The surface this binder covers is a greasy patch formed by two helical stretches of its target, a DUF4878 domain-containing protein from Bacteroidota, and bordered by glycine-rich loops.

The target sequence is: MNKLKHLLLVSLIIPFMMSCSSKRSPEATVEAFVEAVNSRNWDEAKALSSEESAATINILSGFGSEGDGEVISIDINEEATKITGDTAAVSGKDQNNMEMVYELIMEDGQWKVHVPMDKMFGGSMEK

The starting design is a 65-residue, three-helix minibinder: SRERAKEALEELFRFFREYLERNGFSKEEKRYEARYFFRKLRMSFPPFAEAFEEEIEREFEDVLQ

Co-folded model of the target and the binder:
Amino acid sequence: MNKLKHLLLVSLIIPFMMSCSSKRSPEATVEAFVEAVNSRNWDEAKALSSEESAATINILSGFGSEGDGEVISIDINEEATKITGDTAAVSGKDQNNMEMVYELIMEDGQWKVHVPMDKMFGGSMEK
Amino acid sequence: SRERAKEALEELFRFFREYLERNGFSKEEKRYEARYFFRKLRMSFPPFAEAFEEEIEREFEDVLQ
């Protein structure tokens, strides 16, 4: 009886420990996402982004099939990273030396780049 | 491929029309939003925008009706 309970506890702990070792920081997630987009690895780009971002990635992949978008980059300012609960903002300078902010949300225990289509339309936010 | 690019453009137009409807913009506000959005699209993807210039111009006219 007691040996069976100890075996169940050990088998339960091992999966949790392995799961914890797979987490990556918001900054590392943004770097991986940028690399995936530049490599046209759209499956990886979707895996690194939130579920709501899938439509954005699909559209981006279609545009790239007809011609090149620019090579993107970000020189991350780690001191500017903000984490508030299940959201994060990673800031840096983009390929044009302009300020850029990637927003992330936590999904299934992983930081995900959050670029839903609603965030792609922004003219009304400027006065 | 051109077919895949056109499908992506049509899906983008669907999202944009939903955005306009959801916000209840006036005709003048729609014109501003459409000018901003399509300028951004042309700046971000110049070869794509050139390849689909007629579709983009048609959508611009259609959203103002």

At the outset, the binder's first helix lies across the target's Ile59, Phe63, Met117 and Phe121, with salt bridges to the target's Glu66 and Asp118 near its ends. The rest of the binder adds contacts with both phenylalanines and the neighbouring loops. All structures and outcomes here are computed, by comparing predicted interfaces, rather than measured. Each mutant is built on and compared with the current lead, initially the starting design.

Phe15→Tyr, in the first helix, leaves the modelled interface essentially unchanged. Either ring rests against the target's Ala55, Ile59, Met117 and Phe121, and the added hydroxyl finds no hydrogen-bond partner there. The starting design remains the lead.

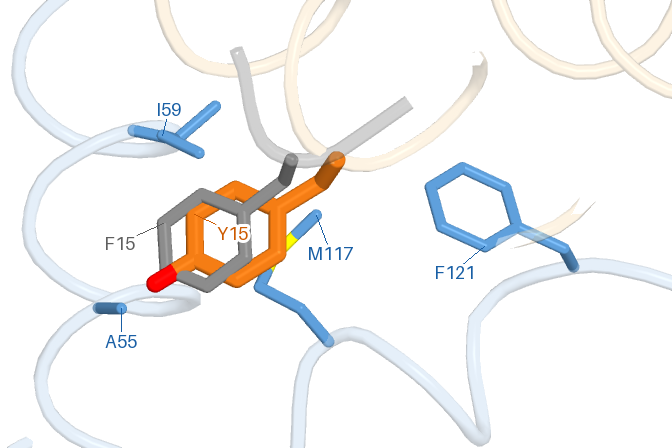
Phe15→Tyr, with the old side chain in gray, the new one in orange, and target residues Ala55, Ile59, Met117 and Phe121 in blue. Each close-up shows one of several predicted models, with close polar atoms joined by dashes; some don't hold up in repeat predictions, and the text doesn't count them.

Next door, Phe16→Trp is expected to hurt. Tryptophan still meets the target's Phe121, but the binder shifts: its third helix picks up contacts while its Phe45 leaves the target's Phe63. The larger ring may fit only by displacing the binder.

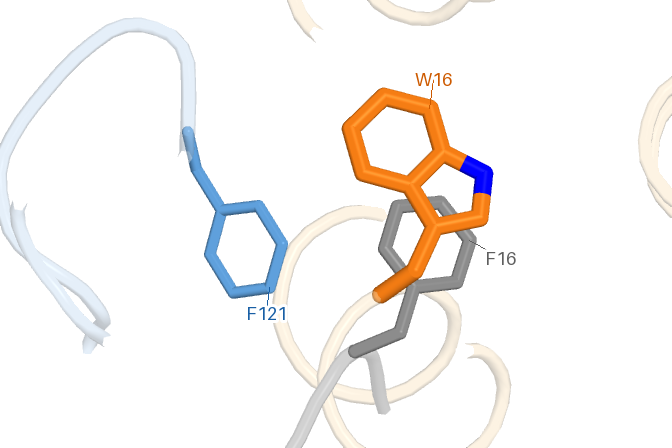
Phe16→Trp beside the target's Phe121.

With Arg4→Gln/Arg22→Lys/Lys40→Trp, the modelled interface deteriorates sharply. In the lead, the binder's Arg4 hydrogen-bonds to the target's Ser61, Arg22 pairs with the target's Asp118, and Lys40 grazes the target's Met120. The mutant cannot be placed reliably, so weakened polar contacts and added bulk both remain possible causes.

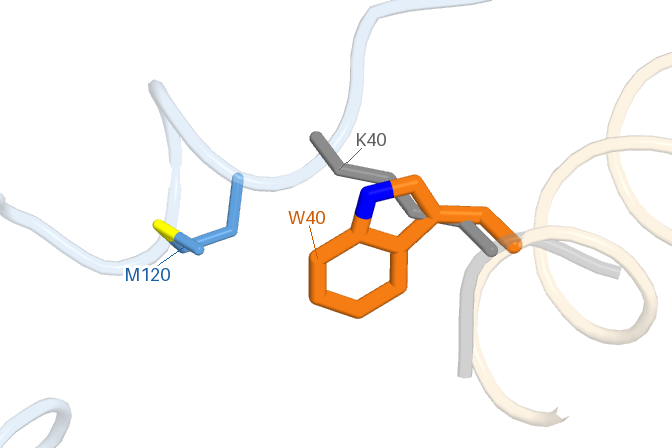
Lys40→Trp near the target's Met120, with the mutant laid onto the lead's pose.

Leu12→Asn is expected to hurt badly, and leaves no trustworthy binding arrangement. From the middle of the first helix, leucine reaches the target's Ile59, Phe63 and Phe121. Asparagine is similar in size, but burying its amide among these oily side chains probably costs hydrogen bonds to water with nothing in return.

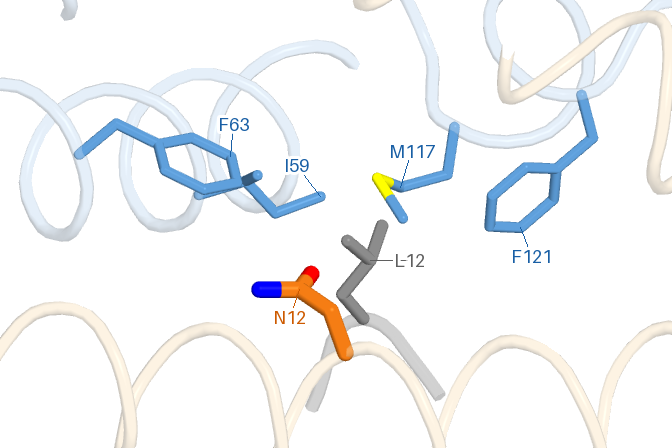
Leu12→Asn among the target's Ile59, Phe63, Met117 and Phe121.

Ala8→Gly/Tyr36→Ala makes the modelled interface deteriorate severely, and the binder's position becomes uncertain. In the lead, Ala8 nestles against the target's Ile59, Gly62 and Phe63, while Tyr36 on the second helix covers the target's Gly122 and Gly123. Both substitutions remove packing surface, and glycine may also loosen the helix, but their shares cannot be separated.

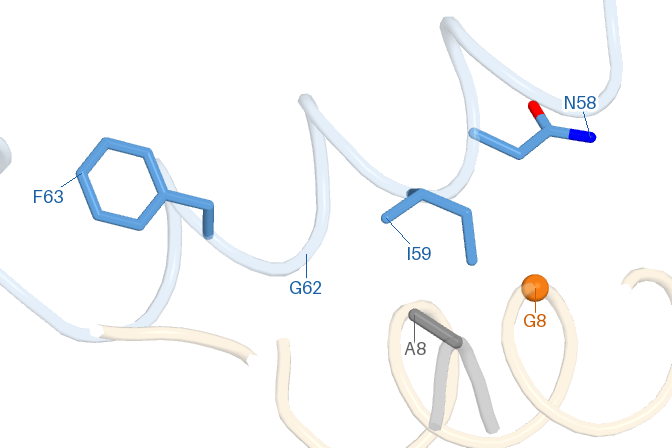
Ala8→Gly beside the target's Asn58, Ile59, Gly62 and Phe63.

Tyr19→Phe/Glu33→His/Tyr36→Phe is expected to make little difference. The binder's ring at 19 stays on the target's Phe121, and the ring at 36 keeps the target's Gly123 while losing Gly122. Binder position 33 only brushes the target with either side chain. Neither hydroxyl seems essential in this pose, and the lead is unchanged.

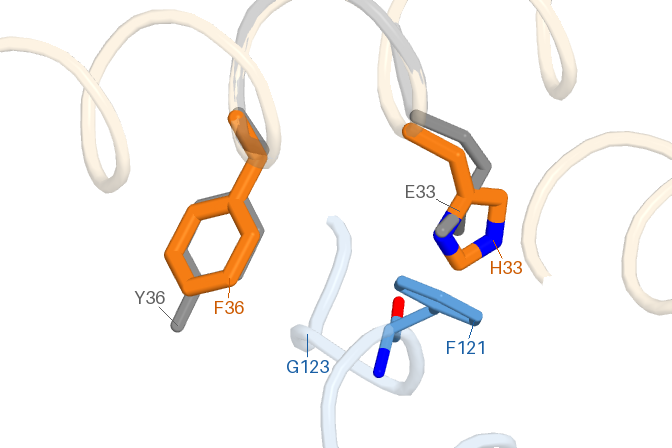
Tyr36→Phe and Glu33→His near the target's Phe121 and Gly123, with the old binder laid onto the new pose.

The mutant Ala5→Pro/Arg22→Lys/Phe45→Gly is expected to hurt. Proline loses alanine's contact with the target's Glu66, lysine drops the salt bridge to its Asp118, and glycine gives up a ring that lay against its Leu60, Phe63 and Gly69. Hydrogen bonds from the binder's Ser1 and Arg4 also go, perhaps because proline disturbs the start of the helix. Any of these losses could contribute.

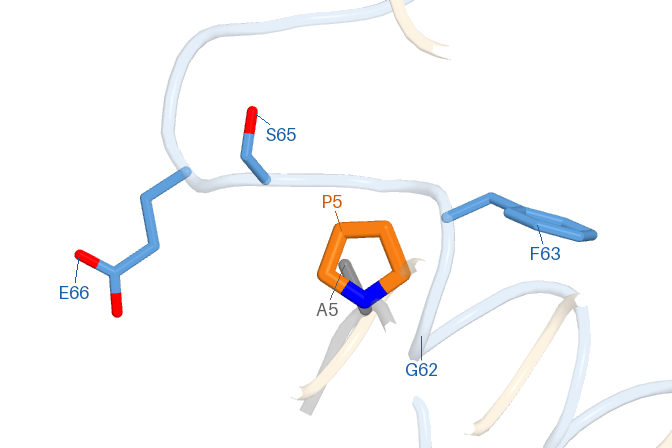
Ala5→Pro beside the target's Gly62, Phe63, Ser65 and Glu66.

With Met43→Lys/Phe45→Trp/Pro47→Lys, the modelled interface improves. Trp45, in the loop before the third helix, keeps the target's Phe63 and trades Leu60 and Gly69 for Asp68, Met120 and Phe121, spanning both halves of the patch. Where the binder's Pro47 only skimmed the target's Gly67 and Asp68, Lys47 hydrogen-bonds to the backbone of the former and uses its own backbone to bond to the latter. Binder position 43 makes no lasting contact before or after. The broader ring and new hydrogen bonds are plausible contributors, though neither is isolated. All three substitutions enter the current lead.

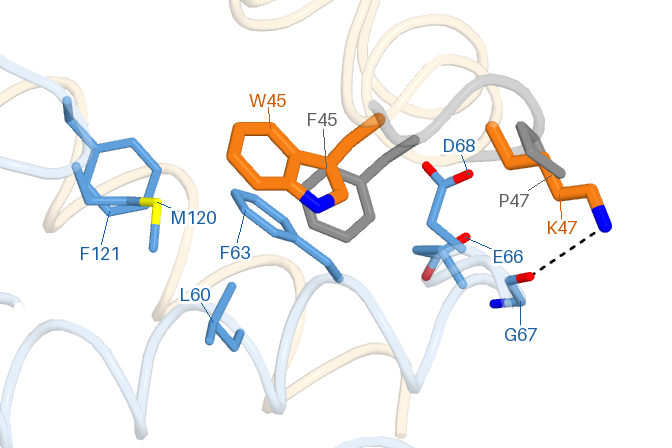
Phe45→Trp and Pro47→Lys with target residues including Phe63, Gly67, Asp68, Met120 and Phe121.

Under Ser26→Asp/Tyr36→Phe/Trp45→Phe, the modelled interface deteriorates. The smaller ring at 45 no longer reaches the target's Met120 and Phe121, and the binder's Lys47 loses its bond to the target's Gly67. Binder position 26 remains out of steady contact and 36 keeps its partners, making the loss of tryptophan the likeliest cause.

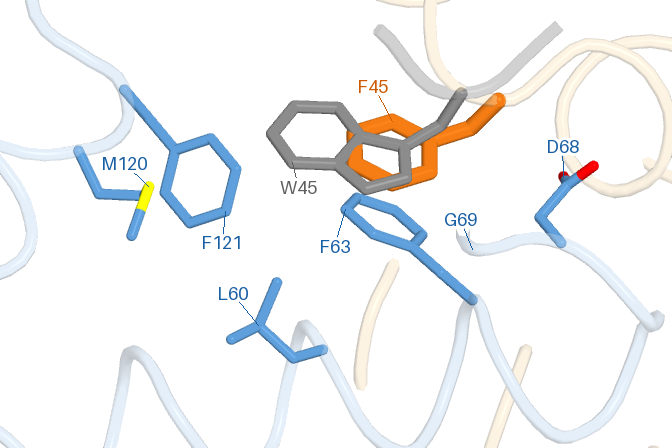
Trp45→Phe with target residues including Phe63, Asp68, Met120 and Phe121.

Glu33→His on its own is expected to hurt. In the current lead, this second-helix glutamate hydrogen-bonds to both the backbone and side chain of the target's Ser124. Histidine makes neither bond, and the binder shifts. The substitution may have been tolerated in the earlier combination because glutamate had no such bonds to lose.

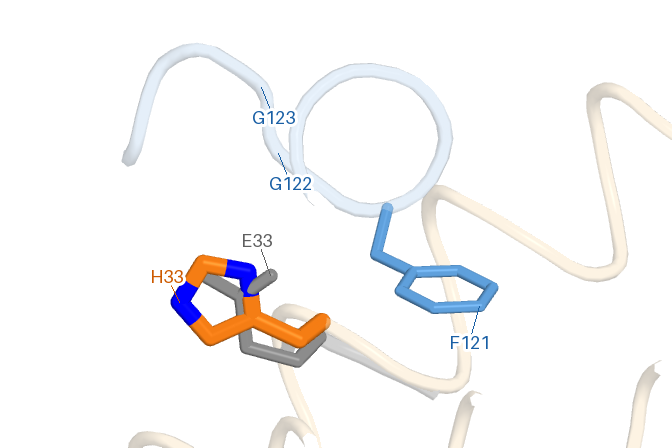
Glu33→His near the target's Phe121, Gly122 and Gly123, with the old binder laid onto the new pose.

When the two are paired as Glu33→His/Tyr36→Phe, the modelled interface also deteriorates. Histidine finds the target's Met125 but again forfeits the bonds to Ser124, and the ring at binder position 36 now only grazes that loop. This too suggests that glutamate's hydrogen bonds matter.

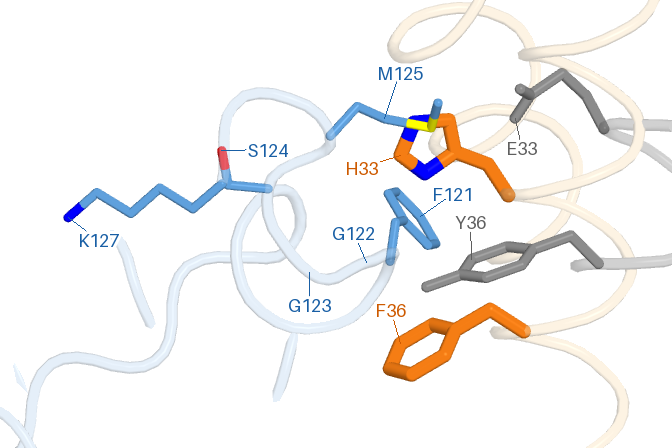
Tyr36→Phe and Glu33→His beside the target's Phe121 through Met125 and Lys127.

Phe37→His/Phe48→Met is expected to help. On the second helix, His37 preserves the contact with the target's Phe121 and adds a hydrogen bond to its backbone, which phenylalanine's ring cannot offer. On the third, flexible Met48 keeps the target's Phe63 and Glu66 while releasing Gly62 and Asp68. The binder's N-terminus also gains backbone hydrogen bonds with the target's Ser65 and Glu66. Neither substitution is tested alone, and both are carried forward.

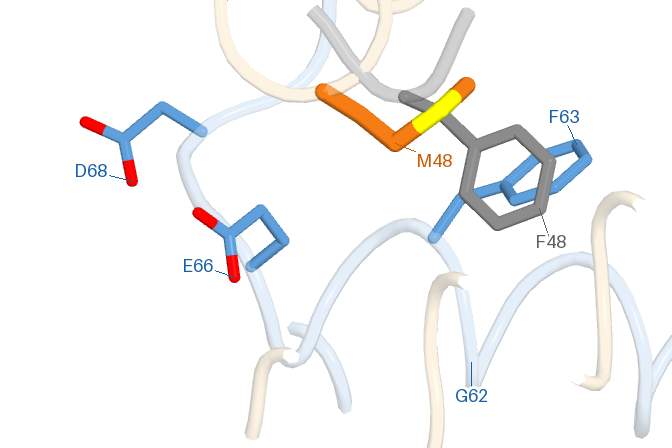
Phe48→Met beside the target's Gly62, Phe63, Glu66 and Asp68.

Phe15→Tyr returns on this new background, and the modelled interface improves. Tyrosine keeps the target's Ile59 and Met117, loses Phe121 and shows no new hydrogen bond, so the contacts do not explain the gain. It joins the current lead, a reminder that a neutral substitution can fare differently once its surroundings change.

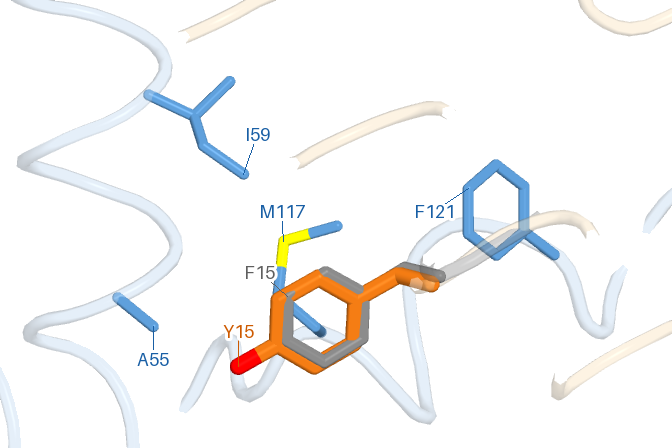
Phe15→Tyr with the target's Ala55, Ile59, Met117 and Phe121.

Arg4→Trp/Leu12→Ala/Phe16→Leu is expected to hurt greatly. Trp4 retains a hydrogen bond to the target's Ser61 and adds packing, and Leu16 still meets the target's Phe121. Ala12, however, reaches only the target's Ile59, losing Phe63 and Phe121, and the binder's His37 loses its hydrogen bond. Given the asparagine result, the missing leucine is the main suspect.

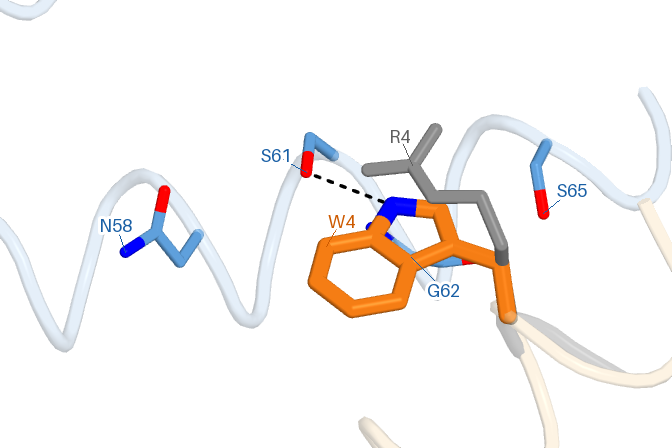
Arg4→Trp beside the target's Asn58, Ser61, Gly62 and Ser65.

With Tyr15→Glu/Glu33→Leu, the modelled interface deteriorates steeply. The binder moves, and neither new side chain holds a contact. Both look mismatched: a charge replaces the ring facing the target's nonpolar Ile59 and Met117, while a hydrocarbon replaces the hydrogen-bond partner of its Ser124.

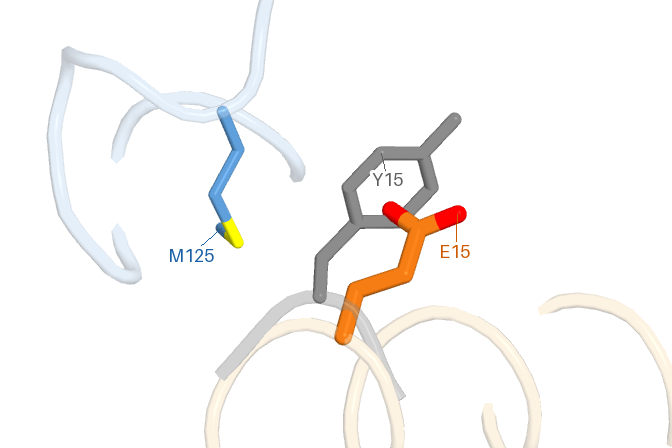
Tyr15→Glu and the target's Met125, with the old binder laid onto the new pose.

Leu9→Met/Tyr32→Phe is expected to hurt severely. Methionine touches the target's Phe63 as leucine does. Phenylalanine, lacking tyrosine's hydroxyl, loses a hydrogen bond to the backbone of the target's Ser124 along with packing against Met125. Farther away, the lead's salt bridge from Lys43 to the target's Glu70 disappears. The missing hydroxyl is a plausible cause, though methionine may contribute.

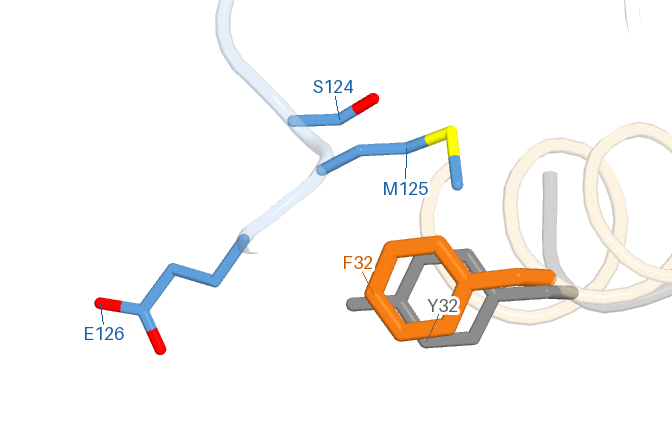
Tyr32→Phe beside the target's Ser124, Met125 and Glu126.

The best design overall carries Phe15→Tyr/Phe37→His/Met43→Lys/Phe45→Trp/Pro47→Lys/Phe48→Met. Its interface is confidently modelled and greatly improved over the start.

Its sequence is: SRERAKEALEELFRYFREYLERNGFSKEEKRYEARYHFRKLRKSWPKMAEAFEEEIEREFEDVLQ

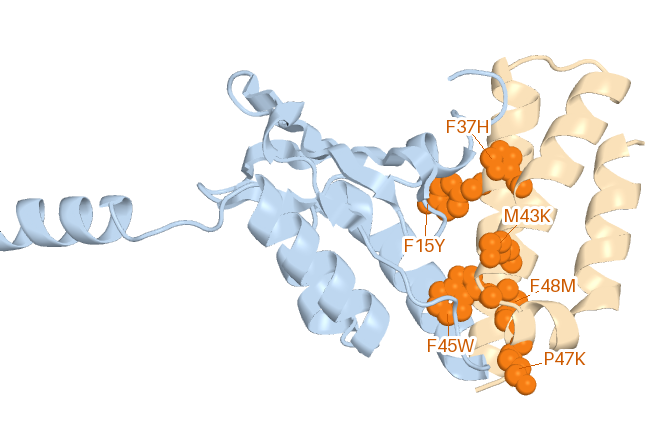
The whole final complex, with the target in pale blue, the binder in pale orange, and side chains that differ from the start as orange spheres.

For this target, the predictions favor a hydrophobic centre with a hydrogen-bonding rim. At the centre, the binder's small Ala8, aliphatic Leu12 and aromatic Tyr15 and Phe16 cover the target's Ile59, Phe63, Met117 and Phe121. The favored combinations also put a broad tryptophan at 45 and a methionine at 48 against the target's Phe63, and a histidine at 37 that both touches its Phe121 and bonds to that backbone.

At the rim, the predictions favor keeping the binder's Tyr32 and Glu33 as hydrogen-bond partners for the target's Ser124, with lysines at 43 and 47 facing the target's acidic loop from Gly67 to Glu70. They argue against a polar residue at binder position 12, tryptophan at 16, and replacing Glu33 once it is bonded. With less certainty, because these substitutions came in groups, they also discourage shrinking positions 8, 12, 36 or 45, putting a charge at 15, and removing the hydroxyl at 32.